Designing a minibinder against a Bacteroidota SGNH/GDSL hydrolase

The surface covered by this binder was made mostly of loops, with parts of helices and a short stretch of strand around them. It offered exposed backbone, several aromatic rings and a scattering of charged side chains. It belonged to an SGNH/GDSL hydrolase family protein from Bacteroidota, and the sequence used may be just one domain of that protein.

Target sequence: MQNKSAWTAFFSTSLLFLLVSVCQAQGTDSLRYLALGDSYTIGTSVEPAERFPMQLAKSLQQRGIAIQKPKIVARVGWSTDQLAAAMDRENLEGSTWDVVTLLIGVNNQYRGGALAQYKIEFEALLKRAIKLAGNDKKKVIVLSIPDYGVTPFGQRYQAGRISREIDEFNAANRKITEAHEVAYLDITPISREALKNKALIADDQLHPSGKMYERWVELLLRFFPEK

The starting design was a minibinder of 84 residues: MDDDDEPLYLRLDDGEIAEVLLFGVDQDDDGNVELVVHVQRRNGELYPYSAPADDTEEFYNLTRAQKRALFKKAAREGELVEIE

The predicted pose of the binder on its target:
Amino acid sequence: MQNKSAWTAFFSTSLLFLLVSVCQAQGTDSLRYLALGDSYTIGTSVEPAERFPMQLAKSLQQRGIAIQKPKIVARVGWSTDQLAAAMDRENLEGSTWDVVTLLIGVNNQYRGGALAQYKIEFEALLKRAIKLAGNDKKKVIVLSIPDYGVTPFGQRYQAGRISREIDEFNAANRKITEAHEVAYLDITPISREALKNKALIADDQLHPSGKMYERWVELLLRFFPEK
Amino acid sequence: MDDDDEPLYLRLDDGEIAEVLLFGVDQDDDGNVELVVHVQRRNGELYPYSAPADDTEEFYNLTRAQKRALFKKAAREGELVEIE
């Protein structure tokens, strides 16, 4: 009884936390969604409608939640410092955002960047995301870095090292995210299903397909009200 | 033999010759399309490069062989720039 209550309360608290934020936004205007990241956010090698921010917005609209087309600040190959610089150029501080997603770090690993530097820059980006969300931590969701070690590209390159380092980067970004009381969505296990299901990989043999993004959106939707 | 197995080398904008490991295509929020390649430089590290493209809709409908030919043409014409 006690353990079930604690588990239920933890899970319910996370859902209620995000649900309350979304409900409040629905009472005024359509939600403004800012998606921050790299190739996994811009949707390298898939149709624009298939990238996860666009699929999420469409799915929320189908639930009767008014949400605008996402503003996407992301580009293939961006590390934490490049995303930060791009955010400066976008002049985002003139607005407040109702939903902010942050998925960043694969290119820090990809280029052999130091984990210690990633931690510093990731935390800076997380703080900026919270500020852009009107200082409301409940409006921010961090996604873990998918494991490209399972893709045909990663299998030909250094799959074992890739998967281990992705786990290390994710352990770091998860700890930082949880310390800031921001929602953390662990999409890494589902990304690993691409090892045995090539429909989850785009034609470039590296990036997620639209079907993989659909799987991430199914998880993301758990943070929002149902119809 | 699948065209994807053929090695491709590019002369980059600084004159270095690098091996192309991966092709892709991106579209930003404004509808601008860019060709994307990942190359391995002599230091062993991987770098993304881009070149602009004219049309997003045709791009996503190209066969793999057509995409490969397009990237090889962009590379030959020196239209690839390191992503900043």

The binder met the target mainly through its strands. Its second strand ran past the target's Phe153, Thr44 and Ser45, while the third and fourth faced the target's Arg75, Val76 and Tyr110. A script chose the mutations, and each step was built on the running best and compared with it. All structures and outcomes here came from a structural model, so they are plausible predictions that no experiment has checked.

Step 1. Following D28F and E34R, the binder was predicted to bind far less tightly than the starting design. Its Asp28, on the second strand, had only grazed the target's Ile42, while Glu34, on the third, had formed a salt bridge with the target's Arg75. The variant had no reliable pose. Turning that salt bridge into a meeting of positive charges was a likely cause, although the bulky phenylalanine could also have contributed. Both mutations were dropped.

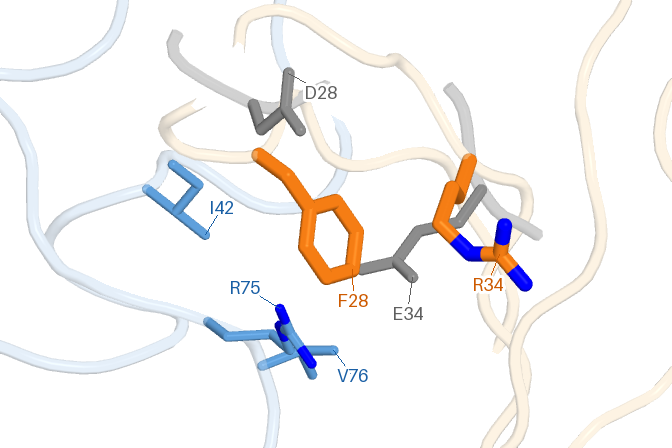
D28F and E34R near the target's Ile42, Arg75 and Val76, with old side chains in gray, new ones in orange and target residues in blue. Dashes in these pictures mark polar contacts in a single prediction; some don't hold up in repeat predictions, and the text doesn't count them.

Step 2. The modelled complex between the target and the E84R variant held together about as tightly as the running best. The binder's terminal residue made a hydrogen bond to the target's Trp78 through its backbone, whether it was glutamate or arginine. That probably explained why reversing the charge mattered so little. Glu84 stayed.

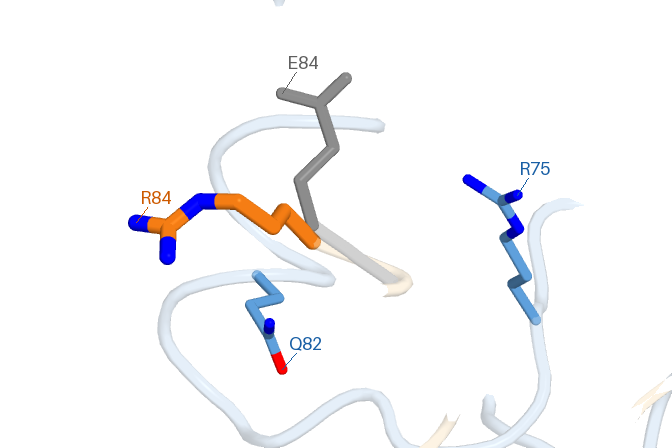
E84R with the target's Arg75 and Gln82.

Step 3. Where L22K was made, predicted affinity fell sharply. The binder's Leu22, on the second strand, had rested against the target's Phe153, Asp204 and Leu206. With lysine there, the model could not place the binder with confidence. A charged, flexible side chain probably suited this partly hydrophobic site poorly, even with an aspartate nearby. The mutation was discarded.

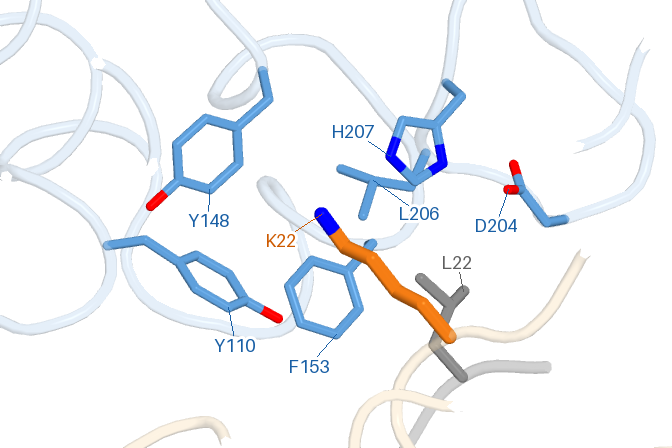
L22K, overlaid on the earlier design's pose, with the target's Tyr110, Tyr148, Phe153, Asp204, Leu206 and His207.

Step 4. Following D26T, the binder was expected to grip the target more tightly. Its Asp26, also on the second strand, had hydrogen-bonded to the target's Thr44 and touched both Thr44 and Val76. Threonine kept only the packing against Thr44, so the contacts alone did not explain the gain. Threonine favors strands and costs less to shield from water than aspartate, and either property may have helped. D26T entered the running best.

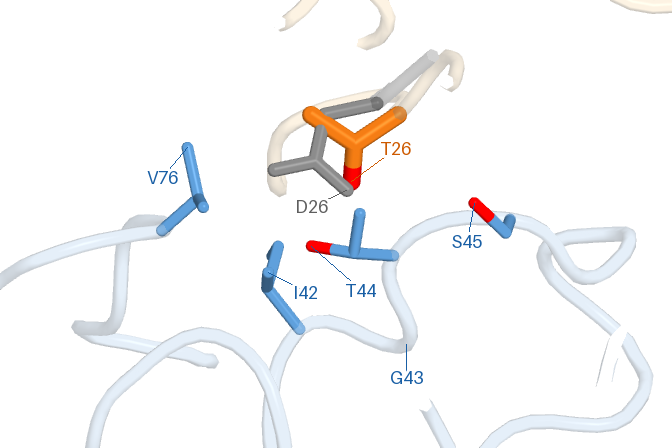
D26T beside the target's Ile42, Gly43, Thr44, Ser45 and Val76.

Step 5. The L21Y variant formed a complex predicted to be about as tight as the running best. At this second-strand position, leucine and tyrosine both leaned on the target's Phe153 and made a backbone hydrogen bond to its Arg156. The aromatic ring apparently fitted without adding anything useful, and Leu21 was retained.

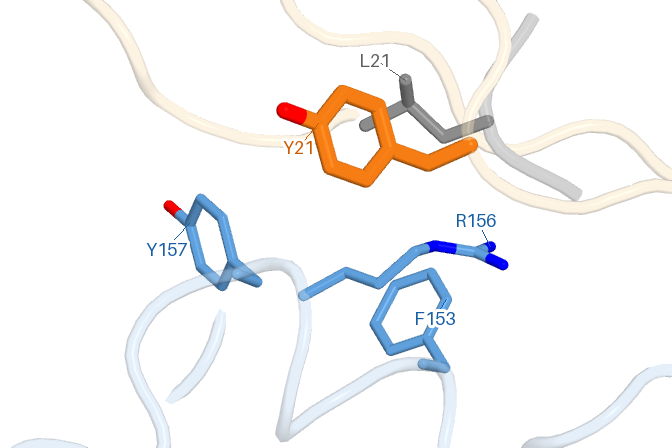
L21Y with the target's Phe153, Arg156 and Tyr157.

Step 6. Where L46K was made, computed affinity climbed. The binder's Leu46, on the fourth strand, had touched the target's Tyr110 and Phe153. Lysine stayed against Tyr110, as its long hydrocarbon stem allows, but left Phe153 and came close to the target's similarly charged Arg161. Those changes offered no obvious benefit, though a new contact between the binder's His38 and the target's Val76 suggested a small resettling of the interface. L46K was carried forward.

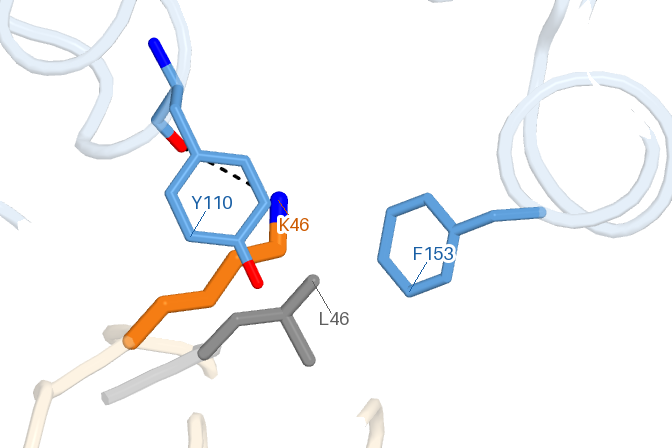
L46K with the target's Tyr110 and Phe153.

Step 7. Following L21V and I83V, predicted binding was far weaker. The binder's Val21 still reached the target's Phe153 and Tyr157, as leucine had. In the binder's terminal loop, Val83 kept isoleucine's contact with the target's Arg75 but lost Val76. New polar contacts from the binder's Arg64 and Lys67 to the target's Asp203 did not rescue the design. Shortening two hydrophobic side chains may have loosened the fit, but their separate effects were unknown. Neither was kept.

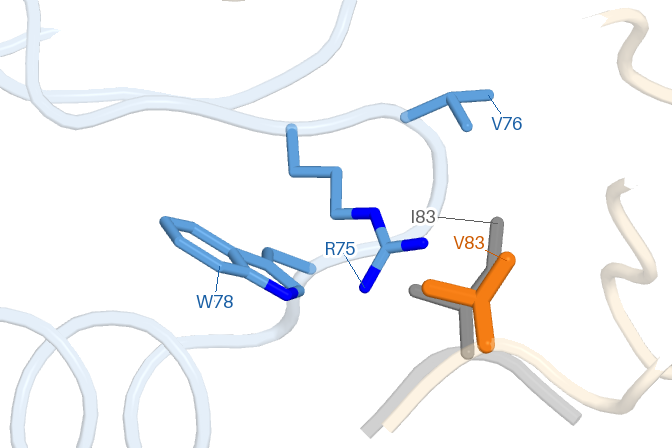
I83V with the target's Arg75, Val76 and Trp78.

Step 8. The complex with the D29E variant was modelled as less tight than the running best. The binder's Asp29, in a loop, had lain against the target's Lys71 and Ile72, forming a salt bridge with the lysine and a hydrogen bond to the isoleucine's backbone. Glutamate kept the packing and that hydrogen bond, and added a backbone hydrogen bond to the target's Lys69, but lost the salt bridge. The extra carbon seemed to put the charge in a less useful place, so Asp29 remained.

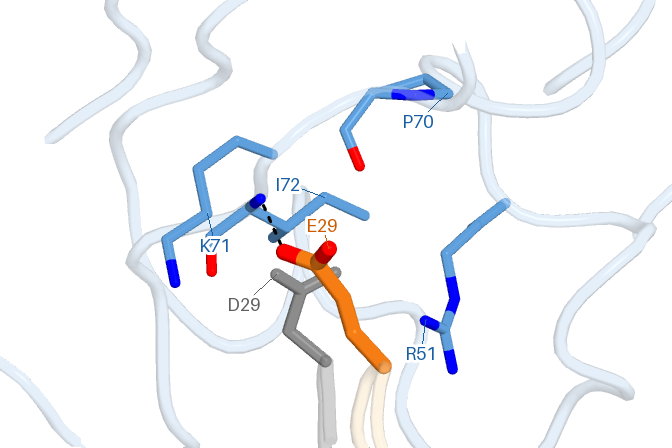
D29E with the target's Arg51, Pro70, Lys71 and Ile72.

Step 9. Where Q27K was made, expected affinity slipped. Both side chains at this second-strand position touched the target's Pro48, but lysine traded a backbone hydrogen bond to the target's Arg51 for a salt bridge with its Glu47. Meanwhile, the binder's Asp29 paired with Arg51 and gave up Lys71 and the Ile72 backbone. The new charge pairs apparently did not repay the loss of the old arrangement, and Gln27 was kept.

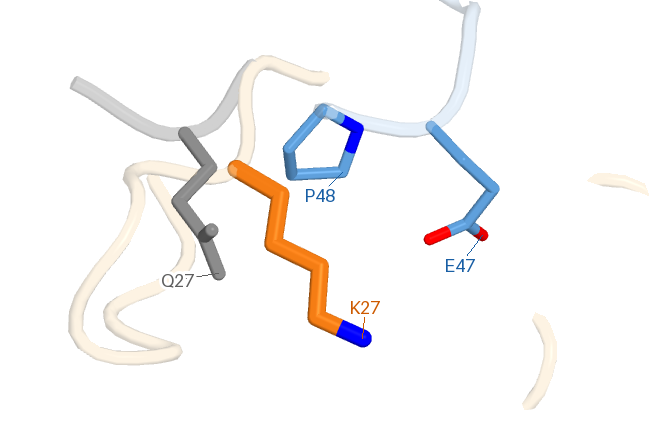
Q27K with the target's Glu47 and Pro48.

Step 10. Following D4M and L22H, the binder was predicted to bind more tightly. Residue 4, in the binder's opening loop, had no lasting target contact before or after. His22 kept leucine's packing against the target's Phe153 and Leu206, lost Asp204 and His207, and gained a hydrogen bond to Tyr110. The binder's His38 also let go of the target's Val76. Unlike the lysine tried earlier, histidine offered a flat, usually neutral ring that could both pack and hydrogen-bond. That made it a plausible source of the gain, but neither mutation was tested alone. Both joined the running best.

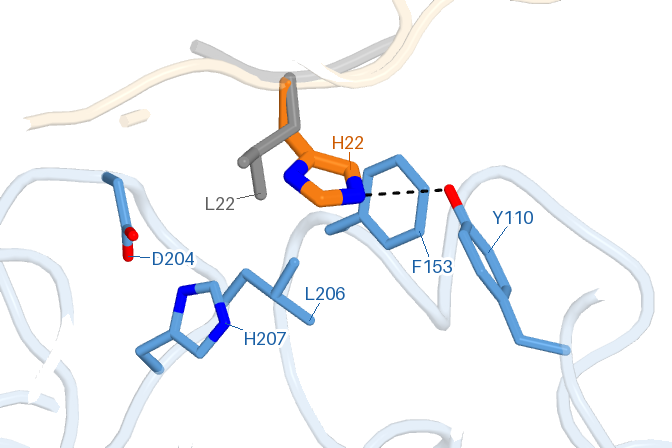
L22H among the target's Tyr110, Phe153, Asp204, Leu206 and His207.

Step 11. The E16V variant's complex was computed to be about as tight as the running best. Although it lay on the binder's second strand, residue 16 made no persistent contact with the target in either form, which fitted the lack of effect. The mutation was not adopted.

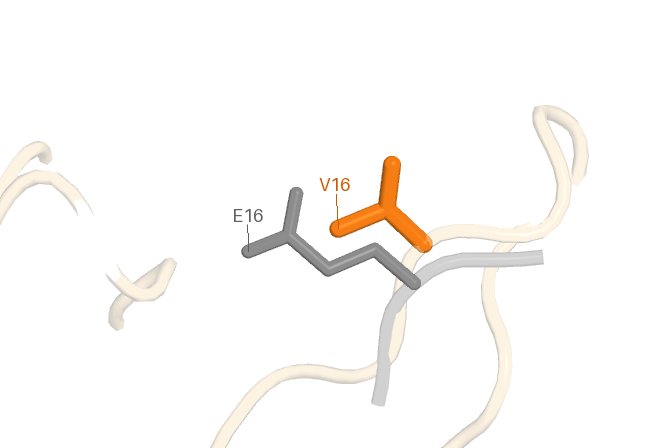
E16V, with no target residue near enough to be drawn.

Step 12. Where V25T and Q27K were made together, predicted affinity dropped. The binder's Thr25, on the second strand, preserved valine's backbone-to-backbone hydrogen bond with the target's Ser45, and Thr26 gained a contact with the target's Ile42. Lys27 repeated the pattern of step 9: it paired with Glu47 and lost its bond to Arg51, while the binder's Asp29 switched from Lys71 and the Ile72 backbone to Arg51. Q27K could therefore have been enough to cause the decline, leaving the role of V25T unclear. Both were set aside.

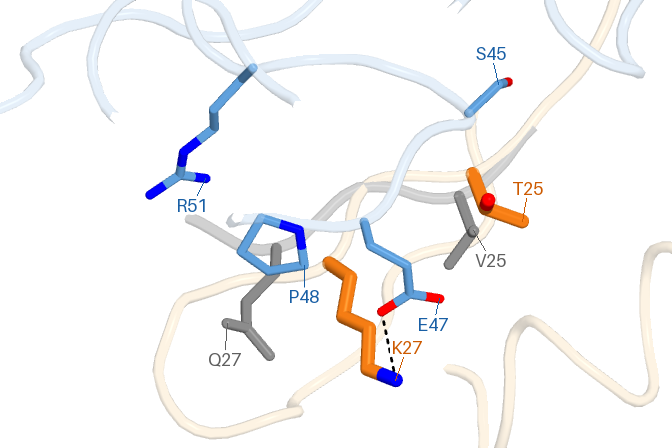
Q27K and V25T with the target's Ser45, Glu47, Pro48 and Arg51.

Step 13. Following V25T and D29E, the binder was expected to hold the target less tightly. Its Thr25 still bonded to the target's Ser45, but Glu29 left Lys71 and Ile72 altogether. It settled against the target's Trp78, forming a salt bridge with Arg89 close to the like-charged Glu90. The binder's Gln27, His38 and Pro48 lost their respective contacts with the target's Arg51, Tyr110 and Gly77, while Thr26 and Gln27 found new ones at Thr44 and Ile42. This suggested a shifted, less favorable pose. D29E had already been unfavorable alone, so V25T again could not be judged. Neither was retained.

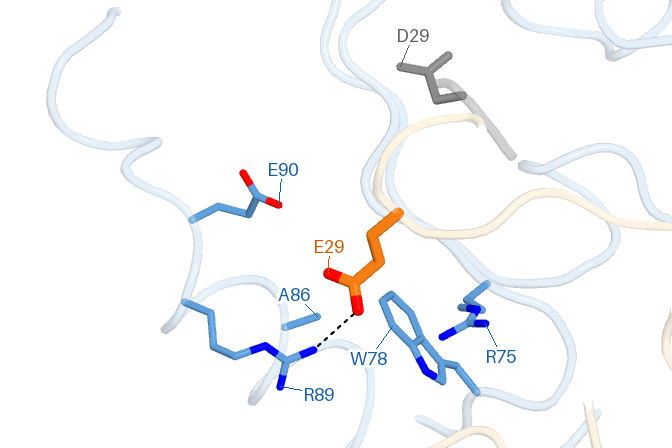
D29E, with the old binder overlaid on the new pose, near the target's Arg75, Trp78, Ala86, Arg89 and Glu90.

Step 14. The complex with the S50K variant was predicted to be far weaker than the running best. The binder's Ser50, on the fourth strand, had hydrogen-bonded to the target's Arg75, and lysine replaced that bond with a nearby positive charge. The binder's Gln27 also lost its bond to the target's Arg51, and Asp29 lost Lys71, despite new contacts at Thr44 and Ile42. Repulsion from Arg75, perhaps with added bulk, probably unsettled the wider interface. Ser50 stayed.

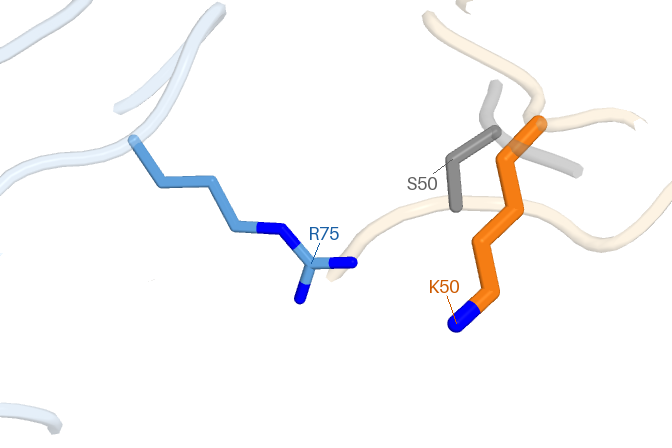
S50K beside the target's Arg75.

Step 15. Where V25S was made, modelled affinity declined. The binder's backbone hydrogen bond to the target's Ser45 survived. Elsewhere, its Thr26 gained contact with the target's Ile42, and its Asp29 stopped packing against Ile72. Serine favors strands less than valine does, so it may have supported this stretch of backbone less well. Val25 was kept.

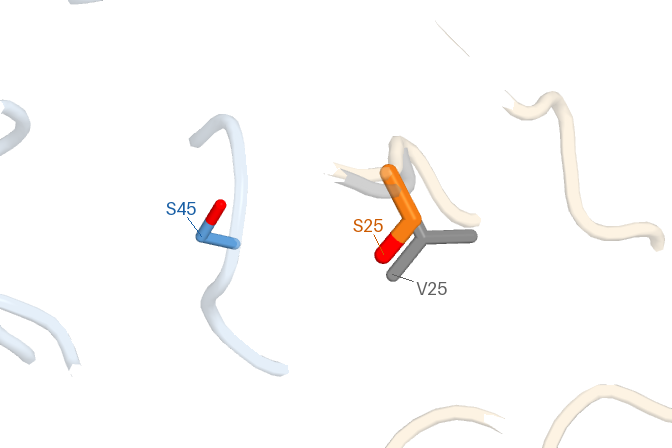
V25S with the target's Ser45.

Step 16. Following L21S, the binder was predicted to bind less tightly. Its Ser21 still touched the target's Phe153 and made a new hydrogen bond to Tyr110, but the binder's His22 and His38 both lost their contacts with that tyrosine. The small polar side chain seemed to gain its bond at its neighbors' expense, while offering less hydrophobic surface than leucine or tyrosine. The mutation was dropped.

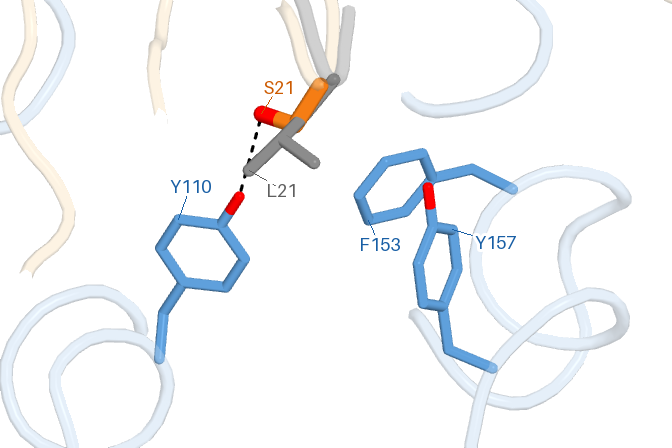
L21S with the target's Tyr110, Phe153 and Tyr157.

The best design overall was the one from step 10, carrying D4M, L22H, D26T and L46K. Its interface was modelled with confidence, and it was predicted to bind far more tightly than the starting design.

Final sequence: MDDMDEPLYLRLDDGEIAEVLHFGVTQDDDGNVELVVHVQRRNGEKYPYSAPADDTEEFYNLTRAQKRALFKKAAREGELVEIE

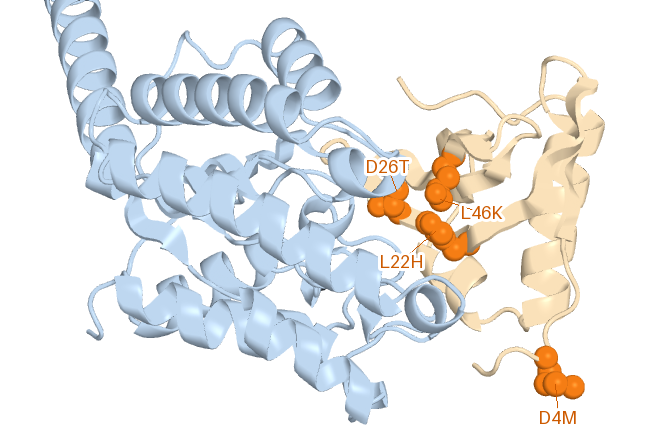
The whole final complex, with the target in pale blue, the binder in pale orange and the side chains that differ from the start as orange spheres.

Around the target's Tyr110 and Phe153, the predictions favored a sizeable hydrophobic or aromatic residue at binder position 21, lysine over leucine at 46, and histidine at 22, although that histidine was only tried alongside D4M. Along the target's Thr44 to Arg51 stretch, they favored the strand-forming Val25 and Thr26 followed by a neutral Gln27, with the short, acidic Asp29 reaching the target's Lys71 and Ile72. Near the target's Arg75 and Val76, the preferred design kept acidic Glu34, small polar Ser50 and hydrophobic Ile83. The binder's Val36, His38, Pro48 and Tyr60 also lined the interface but were never varied, while positions 16 and 84 tolerated the changes tried.

The predictions argued against positive charge facing the target's Arg75, lysine at binder position 22 or 27, serine at 21 or 25, and a longer acid at 29. Above all, they favored keeping the existing network intact, since a new salt bridge or hydrogen bond often came at the price of established contacts nearby.